An arginine projects from a helix of the target, an EthD domain-containing protein, at a site that also includes glutamates, small helical side chains and hydrophobic strand residues. The binder is a 94-residue minibinder. All structures and changes in binding described here come from computation, not experiment.

Target sequence: MGRVKILKMPVRAVLILYRKPGLSPEQFKTHCENHVQLIKRLTGDDSPLSHRRSYIARKELGNDDDKSKITTTERNPTTPAEVVVGQQSDFDFDAYAELTFASQEAVRAYRAKTQVPEIAAEIAADEEKFMDRAKMSIAFLGDIIENTKA

Starting binder sequence: SEAREIVELAKRDPIEAFDRAMELLRTKYKSPELLEKMRKYRQAGGKLKREGKLTPSLRRDAAAAIGLAFNELAEAGRGVEPVEVDMRYKSRRA

Structure prediction before any mutation:
């Protein structure tokens, strides 16, 4: 008789990230990508199964642009998002990230590692270089349901 | 309250704030687990300060860490009034 395969339900979280005032979107992305490598080193085997970063597409307005005719926000006065539907303020964040863990136990292990004071301090000091740390938000995702075209 | 005073002090001088919190945890509240955690935070904060990296944002992290420790004692009924913690500076990540 074969073994009954026990499937663990994966756990996913979404993070919403805002860049530190004064940085360009490209500077933010470069720092964020280096930060992910730092997190991987610090957490080792407790790293998530998947860590996906999605950066909002933005234009950088120059001197040739008529800024009086282009909608922007206080947070992104020269780097409007490429909005298809909605308002610029709906996309004032610069990135969202998705973390996938094999189980709740894996989440707890990751959180325990990142909450070790030495590690937490190193992570926070690196975030200070590129993130508006007061505006970071994290939530767990419920069901993830996807259609794909064959 | 003294807890609130220490949390506010952390925003200006985290090292002194950690030292004061550790003294209360050692003598008044006698919580070895929280004491050891504060000691590690103090050590990490000291390193950041020596490196010139202890920014106002990171001093607020220290305030949050101290406040959460006192709130843990408050939840345990240890005679500490809860303090407000700015959760934007909570050091927890998913």
């Amino acid at each position: 008789m074969g073994r009954v395969k026990i499937l663990k339900m994966p756990v996913r979280a979404v993070l919403i990230l805002y860049r530190k005032p004064g940085l360009s979107p490209e500077q933010f992305k470069t720092h964020c990508e280096n930060h992910v490598q730092l997190i991987k080193r610090l957490t080792g085997d407790d790293s998530p199964l998947s860590h996906r970063r999605s950066y909002i597409a933005r234009k950088e307005l120059g001197n040739d642009d008529d800024k009086s005719k282009i909608t922007t926000t206080e947070r992104n006065p020269t780097t409007p998002a490429e909005v298809v539907v909605g308002q610029q303020s709906d996309f004032d964040f610069d990135a969202y990230a998705e973390l996938t863990f094999a189980s709740q136990e894996a989440v707890r292990a990751y959180r325990a590692k990142t909450q070790v004071p030495e590690i937490a301090a190193e992570i926070a000091a690196d975030e200070e270089k590129f993130m508006d740390r007061a505006k970071m938000s994290i939530a767990f995702l419920g069901d993830i349901i996807e259609n794909t075209k064959a | 309250s003294e807890a609130r005073e220490i949390v506010e002090l952390a925003k200006r001088d985290p090292i002194e704030a950690f030292d004061r919190a550790m003294e209360l945890l050692r003598t008044k509240y006698k919580s070895p687990e929280l004491l050891e955690k504060m000691r590690k935070y103090r050590q990490a904060g000291g390193k950041l300060k020596r490196e010139g990296k202890l920014t106002p944002s990171l001093r607020r992290d220290a305030a949050a860490a101290i406040g959460l420790a006192f709130n843990e004692l408050a939840e345990a009924g240890r005679g500490v009034e809860p303090v407000e913690v700015d959760m934007r500076y909570k050091s927890r990540r998913a």

That arginine, Arg133, faces the binder's fourth helix. The binder's third helix lies by target Pro117, and its C-terminal tail reaches target Ala134 and Tyr110. Each round mutates the current lead, the best binder so far, beginning with the starting design.

## Round 1: A44Y

Binder Ala44, in the third helix, grazes target Pro117, Glu118 and Ala121. What does a tyrosine do here?

Prediction: The modelled interaction gets weaker, and the mutation is dropped. The variant cannot be placed reliably, but the ring may be too large for the gap.

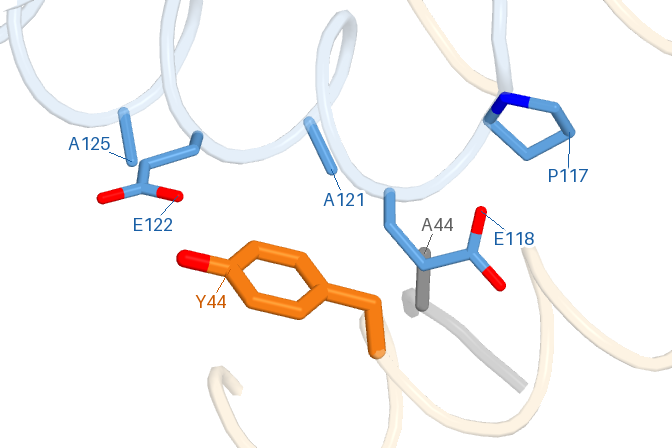
A44Y near target Pro117, Glu118 and Ala121, with the old side chain gray, the new one orange and target residues blue. The close-ups each come from a single predicted structure, whose polar contacts are dashed; a bond that most other predictions lack is treated as absent in the text.

## Round 2: D61I

Binder Asp61, in the fourth helix, forms a salt bridge with target Arg133. How does isoleucine compare?

Prediction: D61I is predicted to be very harmful, so Asp61 stays. No dependable pose emerges. A branched hydrocarbon cannot pair with arginine's charge, which probably contributes.

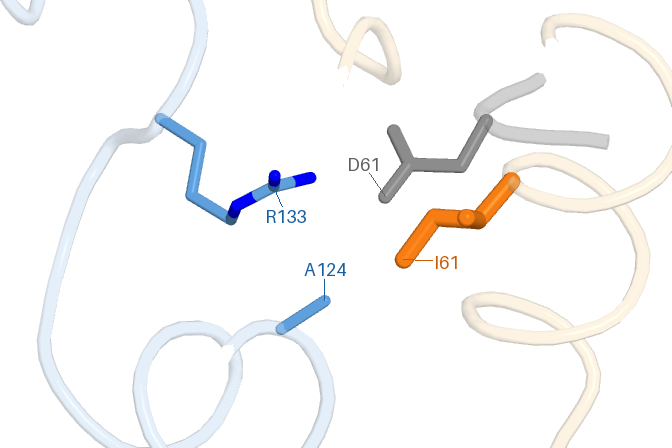
D61I beside target Ala124 and Arg133.

## Round 3: D61H

What happens if binder Asp61, the partner of target Arg133, becomes a polar histidine instead?

Prediction: Modelled binding weakens, and the current lead stands. The binding geometry is uncertain, but a bulkier, mostly neutral ring is presumably a poor substitute for a compact carboxylate.

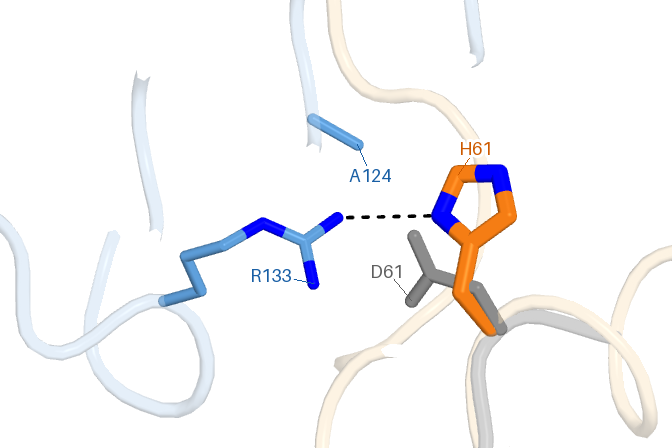
D61H beside target Ala124 and Arg133.

## Round 4: Y41D

Binder Tyr41, in the third helix, rests against target Pro117. What follows when it becomes aspartate?

Prediction: The mutation is predicted to be harmless, though it is not adopted. Asp41 only brushes Pro117, while binder Leu48 settles against target Ala121, perhaps offsetting the missing ring.

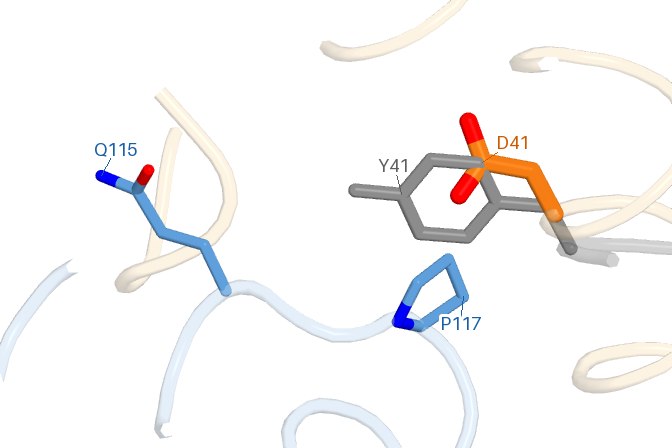
Y41D with target Gln115 and Pro117.

## Round 5: R92G

Binder Arg92, in the tail, has no lasting contact with the target. Does changing it to glycine matter?

Prediction: The modelled interaction gets stronger, and R92G enters the current lead. Gly92 skims target Thr114. Binder Arg88 gains a hydrogen bond to the backbone of target Ala134, while binder Tyr89 and Arg93 meet target Arg133 and Ile138, respectively. Glycine's flexibility may let its neighbours fit better.

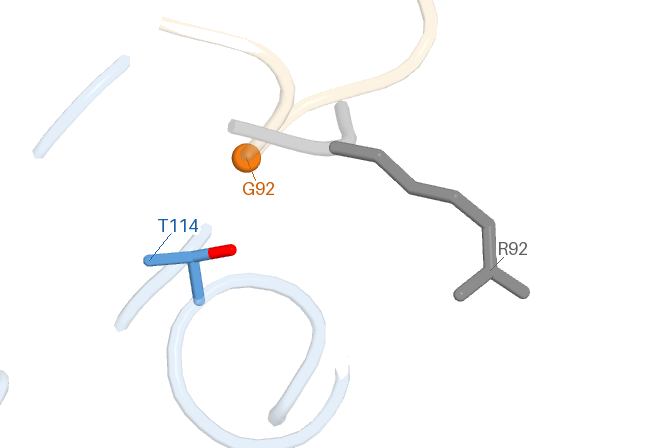
R92G near target Thr114, with the old binder laid onto the new pose.

## Round 6: A94K

Ala94, the binder's terminal residue, now lies against target Met136. How does lysine fare in its place?

Prediction: A94K is predicted to be harmful and is set aside. Lys94 makes only glancing contact with target Arg111. Binder Arg88 loses its hydrogen bond to target Ala134, and binder Tyr89 shifts from target Arg133 to Ala134. A long, positive side chain may suit this hydrophobic spot poorly, unsettling the tail.

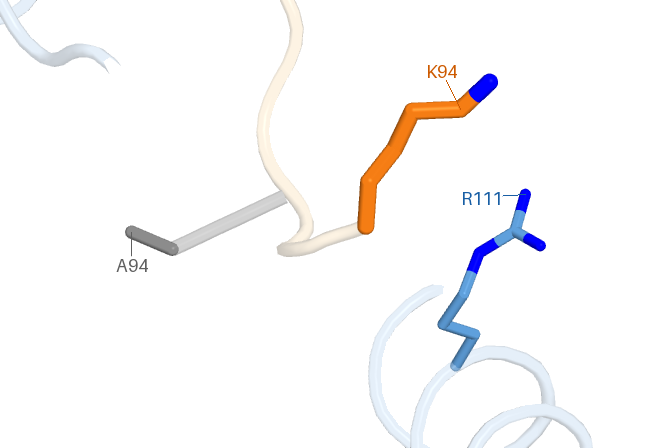
A94K near target Arg111, with the old binder laid onto the new pose.

## Round 7: K90A

Binder Lys90, also in the tail, lightly contacts target Gln115. What is the effect of shortening it to alanine?

Prediction: Computed binding strengthens, and K90A is kept. Ala90 has no steady partner, but binder Ser91 meets Gln115 and the Gly92 backbone hydrogen-bonds to target Arg111. Removing lysine seems to let the tail settle, even though binder Arg93 comes close to the similarly charged target Arg133.

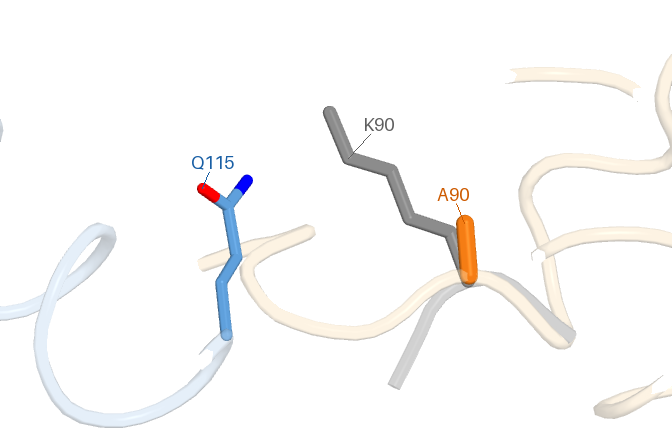
K90A beside target Gln115.

## Round 8: R93F

Besides sitting near target Arg133, binder Arg93 forms a salt bridge with target Glu127 and touches Met136 and Ile138. What does phenylalanine do at this tail position?

Prediction: R93F is predicted to be helpful and is carried forward. The ring nestles among target Phe101, Val107, Arg111, Ile138 and Phe140, and the residue's backbone hydrogen-bonds to Tyr110. Hydrogen bonds also form from binder Tyr41 and Ala90 to target Gln115, and binder Ser91 replaces Gly92 as the partner of Arg111. Filling a largely hydrophobic pocket and relieving charge repulsion probably outweigh the lost salt bridge.

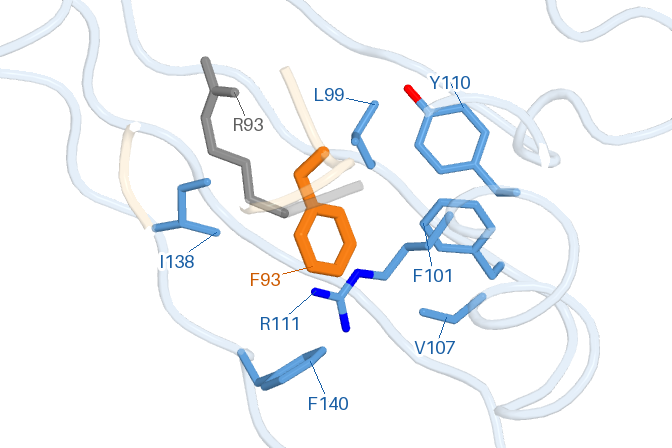
R93F among target Phe101, Val107, Tyr110, Arg111, Ile138 and Phe140, with the old binder laid onto the new pose.

## Round 9: D61E

Binder Asp61 still pairs with target Arg133. What about glutamate, which has the same charge and an extra methylene?

Prediction: The modelled interaction gets much weaker, so aspartate remains. Glu61 still forms the salt bridge, and the contacts do not explain the loss. The longer side chain may have to adopt a strained shape.

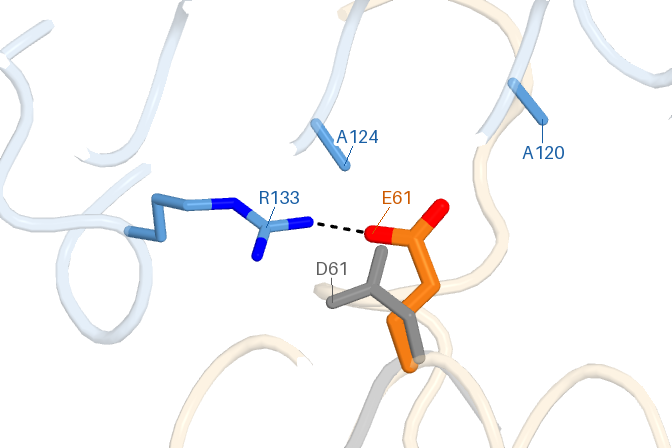
D61E with target Ala120, Ala124 and Arg133.

## Round 10: K40A+G45F

In the binder's third helix, Lys40 lies along target Pro117 and Glu118, while Gly45 has no consistent contact. What results from making them alanine and phenylalanine, respectively?

Prediction: Together they strengthen the modelled interaction, and both join the current lead. Ala40 still touches Pro117, and Phe45 covers target Ala121. In the tail, Ala94 moves from target Met136 to Ile39 and Ile123, and Phe93 loses touch with target Phe101. Added hydrophobic contact is a plausible reason, but neither mutation can be credited alone.

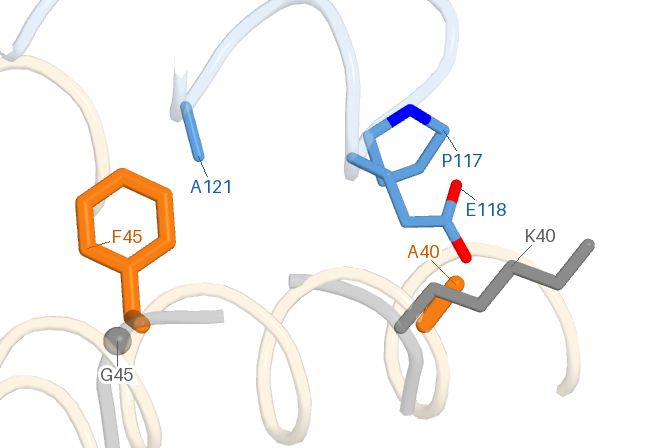
K40A+G45F with target Pro117, Glu118 and Ala121.

## Round 11: L58F+Y89E

Binder Leu58, in the fourth helix, sits against target Ala124 and Ala125, and tail residue Tyr89 leans on target Arg133. How do phenylalanine at 58 and glutamate at 89 fare?

Prediction: The pair is predicted to be very harmful and is discarded. No trustworthy pose is available. Crowding at 58, loss of the ring at 89, or both could be responsible.

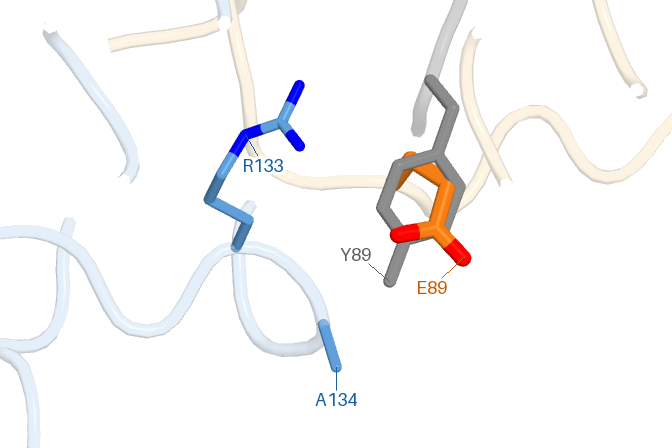
Y89E near target Arg133 and Ala134, with the variant laid onto the earlier design's pose.

## Round 12: Y41F

Binder Tyr41 touches target Pro117 and now hydrogen-bonds to the backbone of Gln115. What happens when phenylalanine removes its hydroxyl?

Prediction: Modelled binding is about the same, and Tyr41 is retained. Phe41 keeps the proline contact without the hydrogen bond, suggesting that this bond adds little.

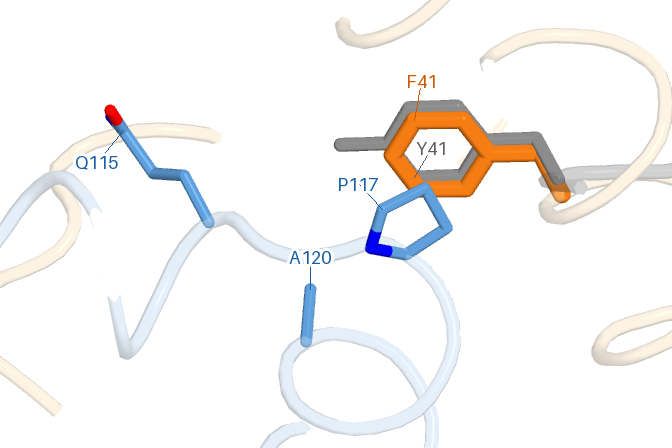
Y41F with target Gln115, Pro117 and Ala120.

## Round 13: S57F

Binder Ser57, in the fourth helix, hydrogen-bonds to target Glu128 and Arg133. How does phenylalanine compare?

Prediction: The modelled interaction gets weaker, and serine stays. Phe57 presses against Glu128 without hydrogen bonding, and binder Thr55 loses both its hydrogen bond and its packing with that glutamate. The ring probably deprives Glu128 of polar partners.

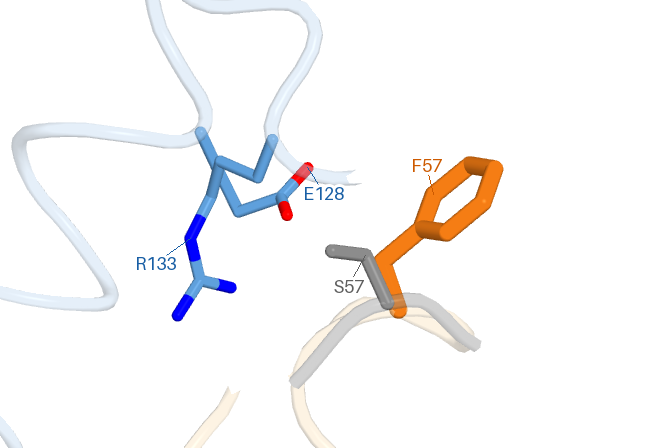
S57F beside target Glu128 and Arg133.

## Round 14: L48D+L58H

Binder Leu48, in the third helix, just reaches target Ala121 and Ala125, while Leu58 rests on Ala124 and Ala125. What do aspartate at 48 and histidine at 58 do?

Prediction: Computed binding becomes far weaker, and neither mutation is kept. Asp48 grazes Ala121, and His58 only skims target Ala124, Glu128 and Arg133. Binder Thr55 loses its packing against Glu128, and the tail's tip shifts. Polar groups likely suit this alanine patch poorly, though their separate effects are unknown.

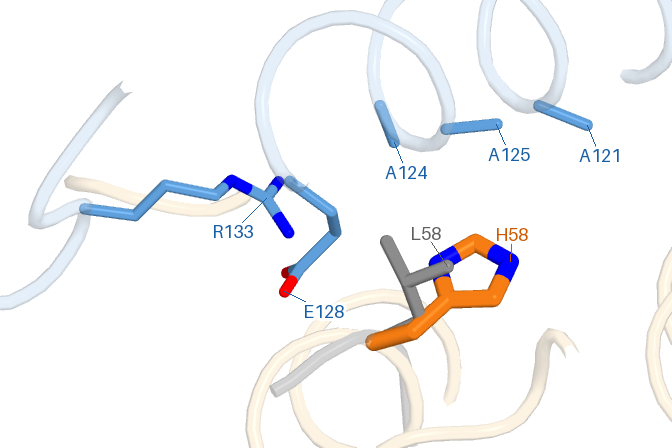
L58H among target Ala121, Ala124, Ala125, Glu128 and Arg133.

## Round 15: Y89D

Binder Tyr89 lies against target Arg133. What if the tail presents a negatively charged aspartate there?

Prediction: Y89D is predicted to be very harmful, leaving the current lead unchanged. Asp89 finds no stable partner, and binder Ala90 and Phe93 lose their backbone hydrogen bonds to target Gln115 and Tyr110. The ring appears to brace the tail in a way that a short acid cannot.

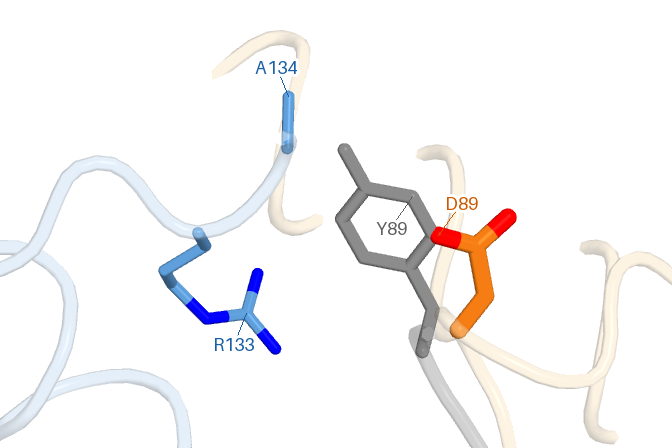
Y89D near target Arg133 and Ala134.

## Round 16: S57N

Binder Ser57 hydrogen-bonds to target Glu128 and Arg133. What does asparagine change?

Prediction: S57N is predicted to be harmless but is not taken up. Asn57 touches and hydrogen-bonds to Glu128, giving up the bond to Arg133. Binder Leu58 takes over from Thr55 in packing against Glu128, while Thr55 keeps its hydrogen bond. Polar partners for Glu128 seem to matter more here than the bond to Arg133.

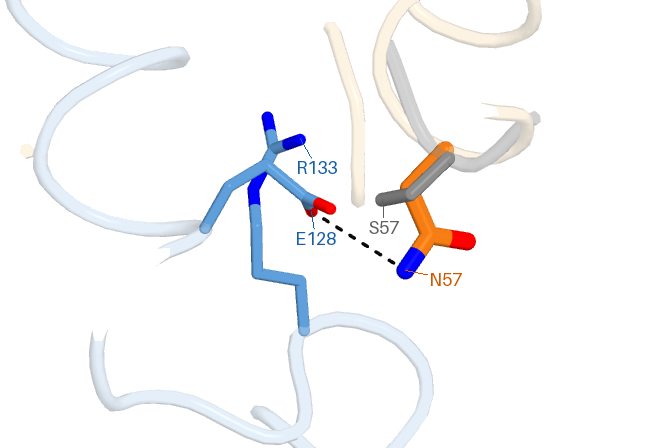
S57N beside target Glu128 and Arg133.

## What the target wants

The best design overall carries K40A+G45F+K90A+R92G+R93F. It is predicted to bind far more strongly than the start, and its interface is modelled with confidence.

Final binder sequence: SEAREIVELAKRDPIEAFDRAMELLRTKYKSPELLEKMRAYRQAFGKLKREGKLTPSLRRDAAAAIGLAFNELAEAGRGVEPVEVDMRYASGFA

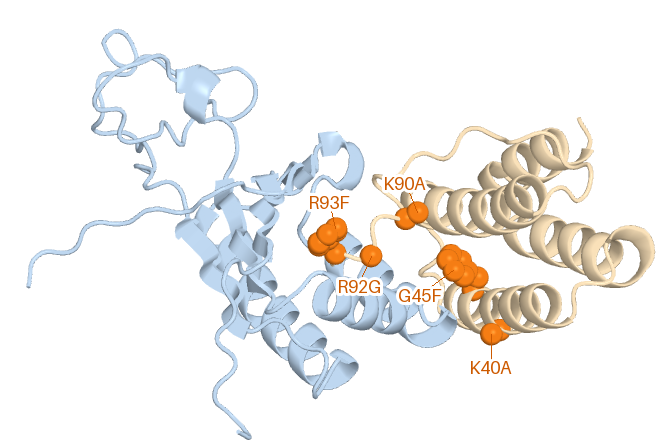
The whole final complex, with the target pale blue, the binder pale orange and side chains that differ from the start as orange spheres.

Around target Arg133, the predictions favor aspartate at binder position 61 and tyrosine at 89. Opposite charge alone is not enough, since glutamate at 61 and aspartate at 89 each sharply weaken modelled binding. Target Glu128 appears best served by modest polar side chains: binder Thr55, with serine or asparagine at 57.

In the tail, the predictions favor phenylalanine at 93, seated by target Ala13, Val107, Arg111, Ile138 and Phe140. Small residues at 90, 92 and 94 probably help the backbone lie close enough to hydrogen-bond. Nonpolar Leu58 and Phe45 cover target Ala121, Ala124 and Ala125, although the evidence for both, as for Ala40 and Leu48, comes only from paired mutations. Position 41 tolerates both replacements tried.

The predictions argue against bulky rings at 44 and 57, long positive side chains at 90 and 92 through 94, and polar replacement of Leu48 and Leu58 together.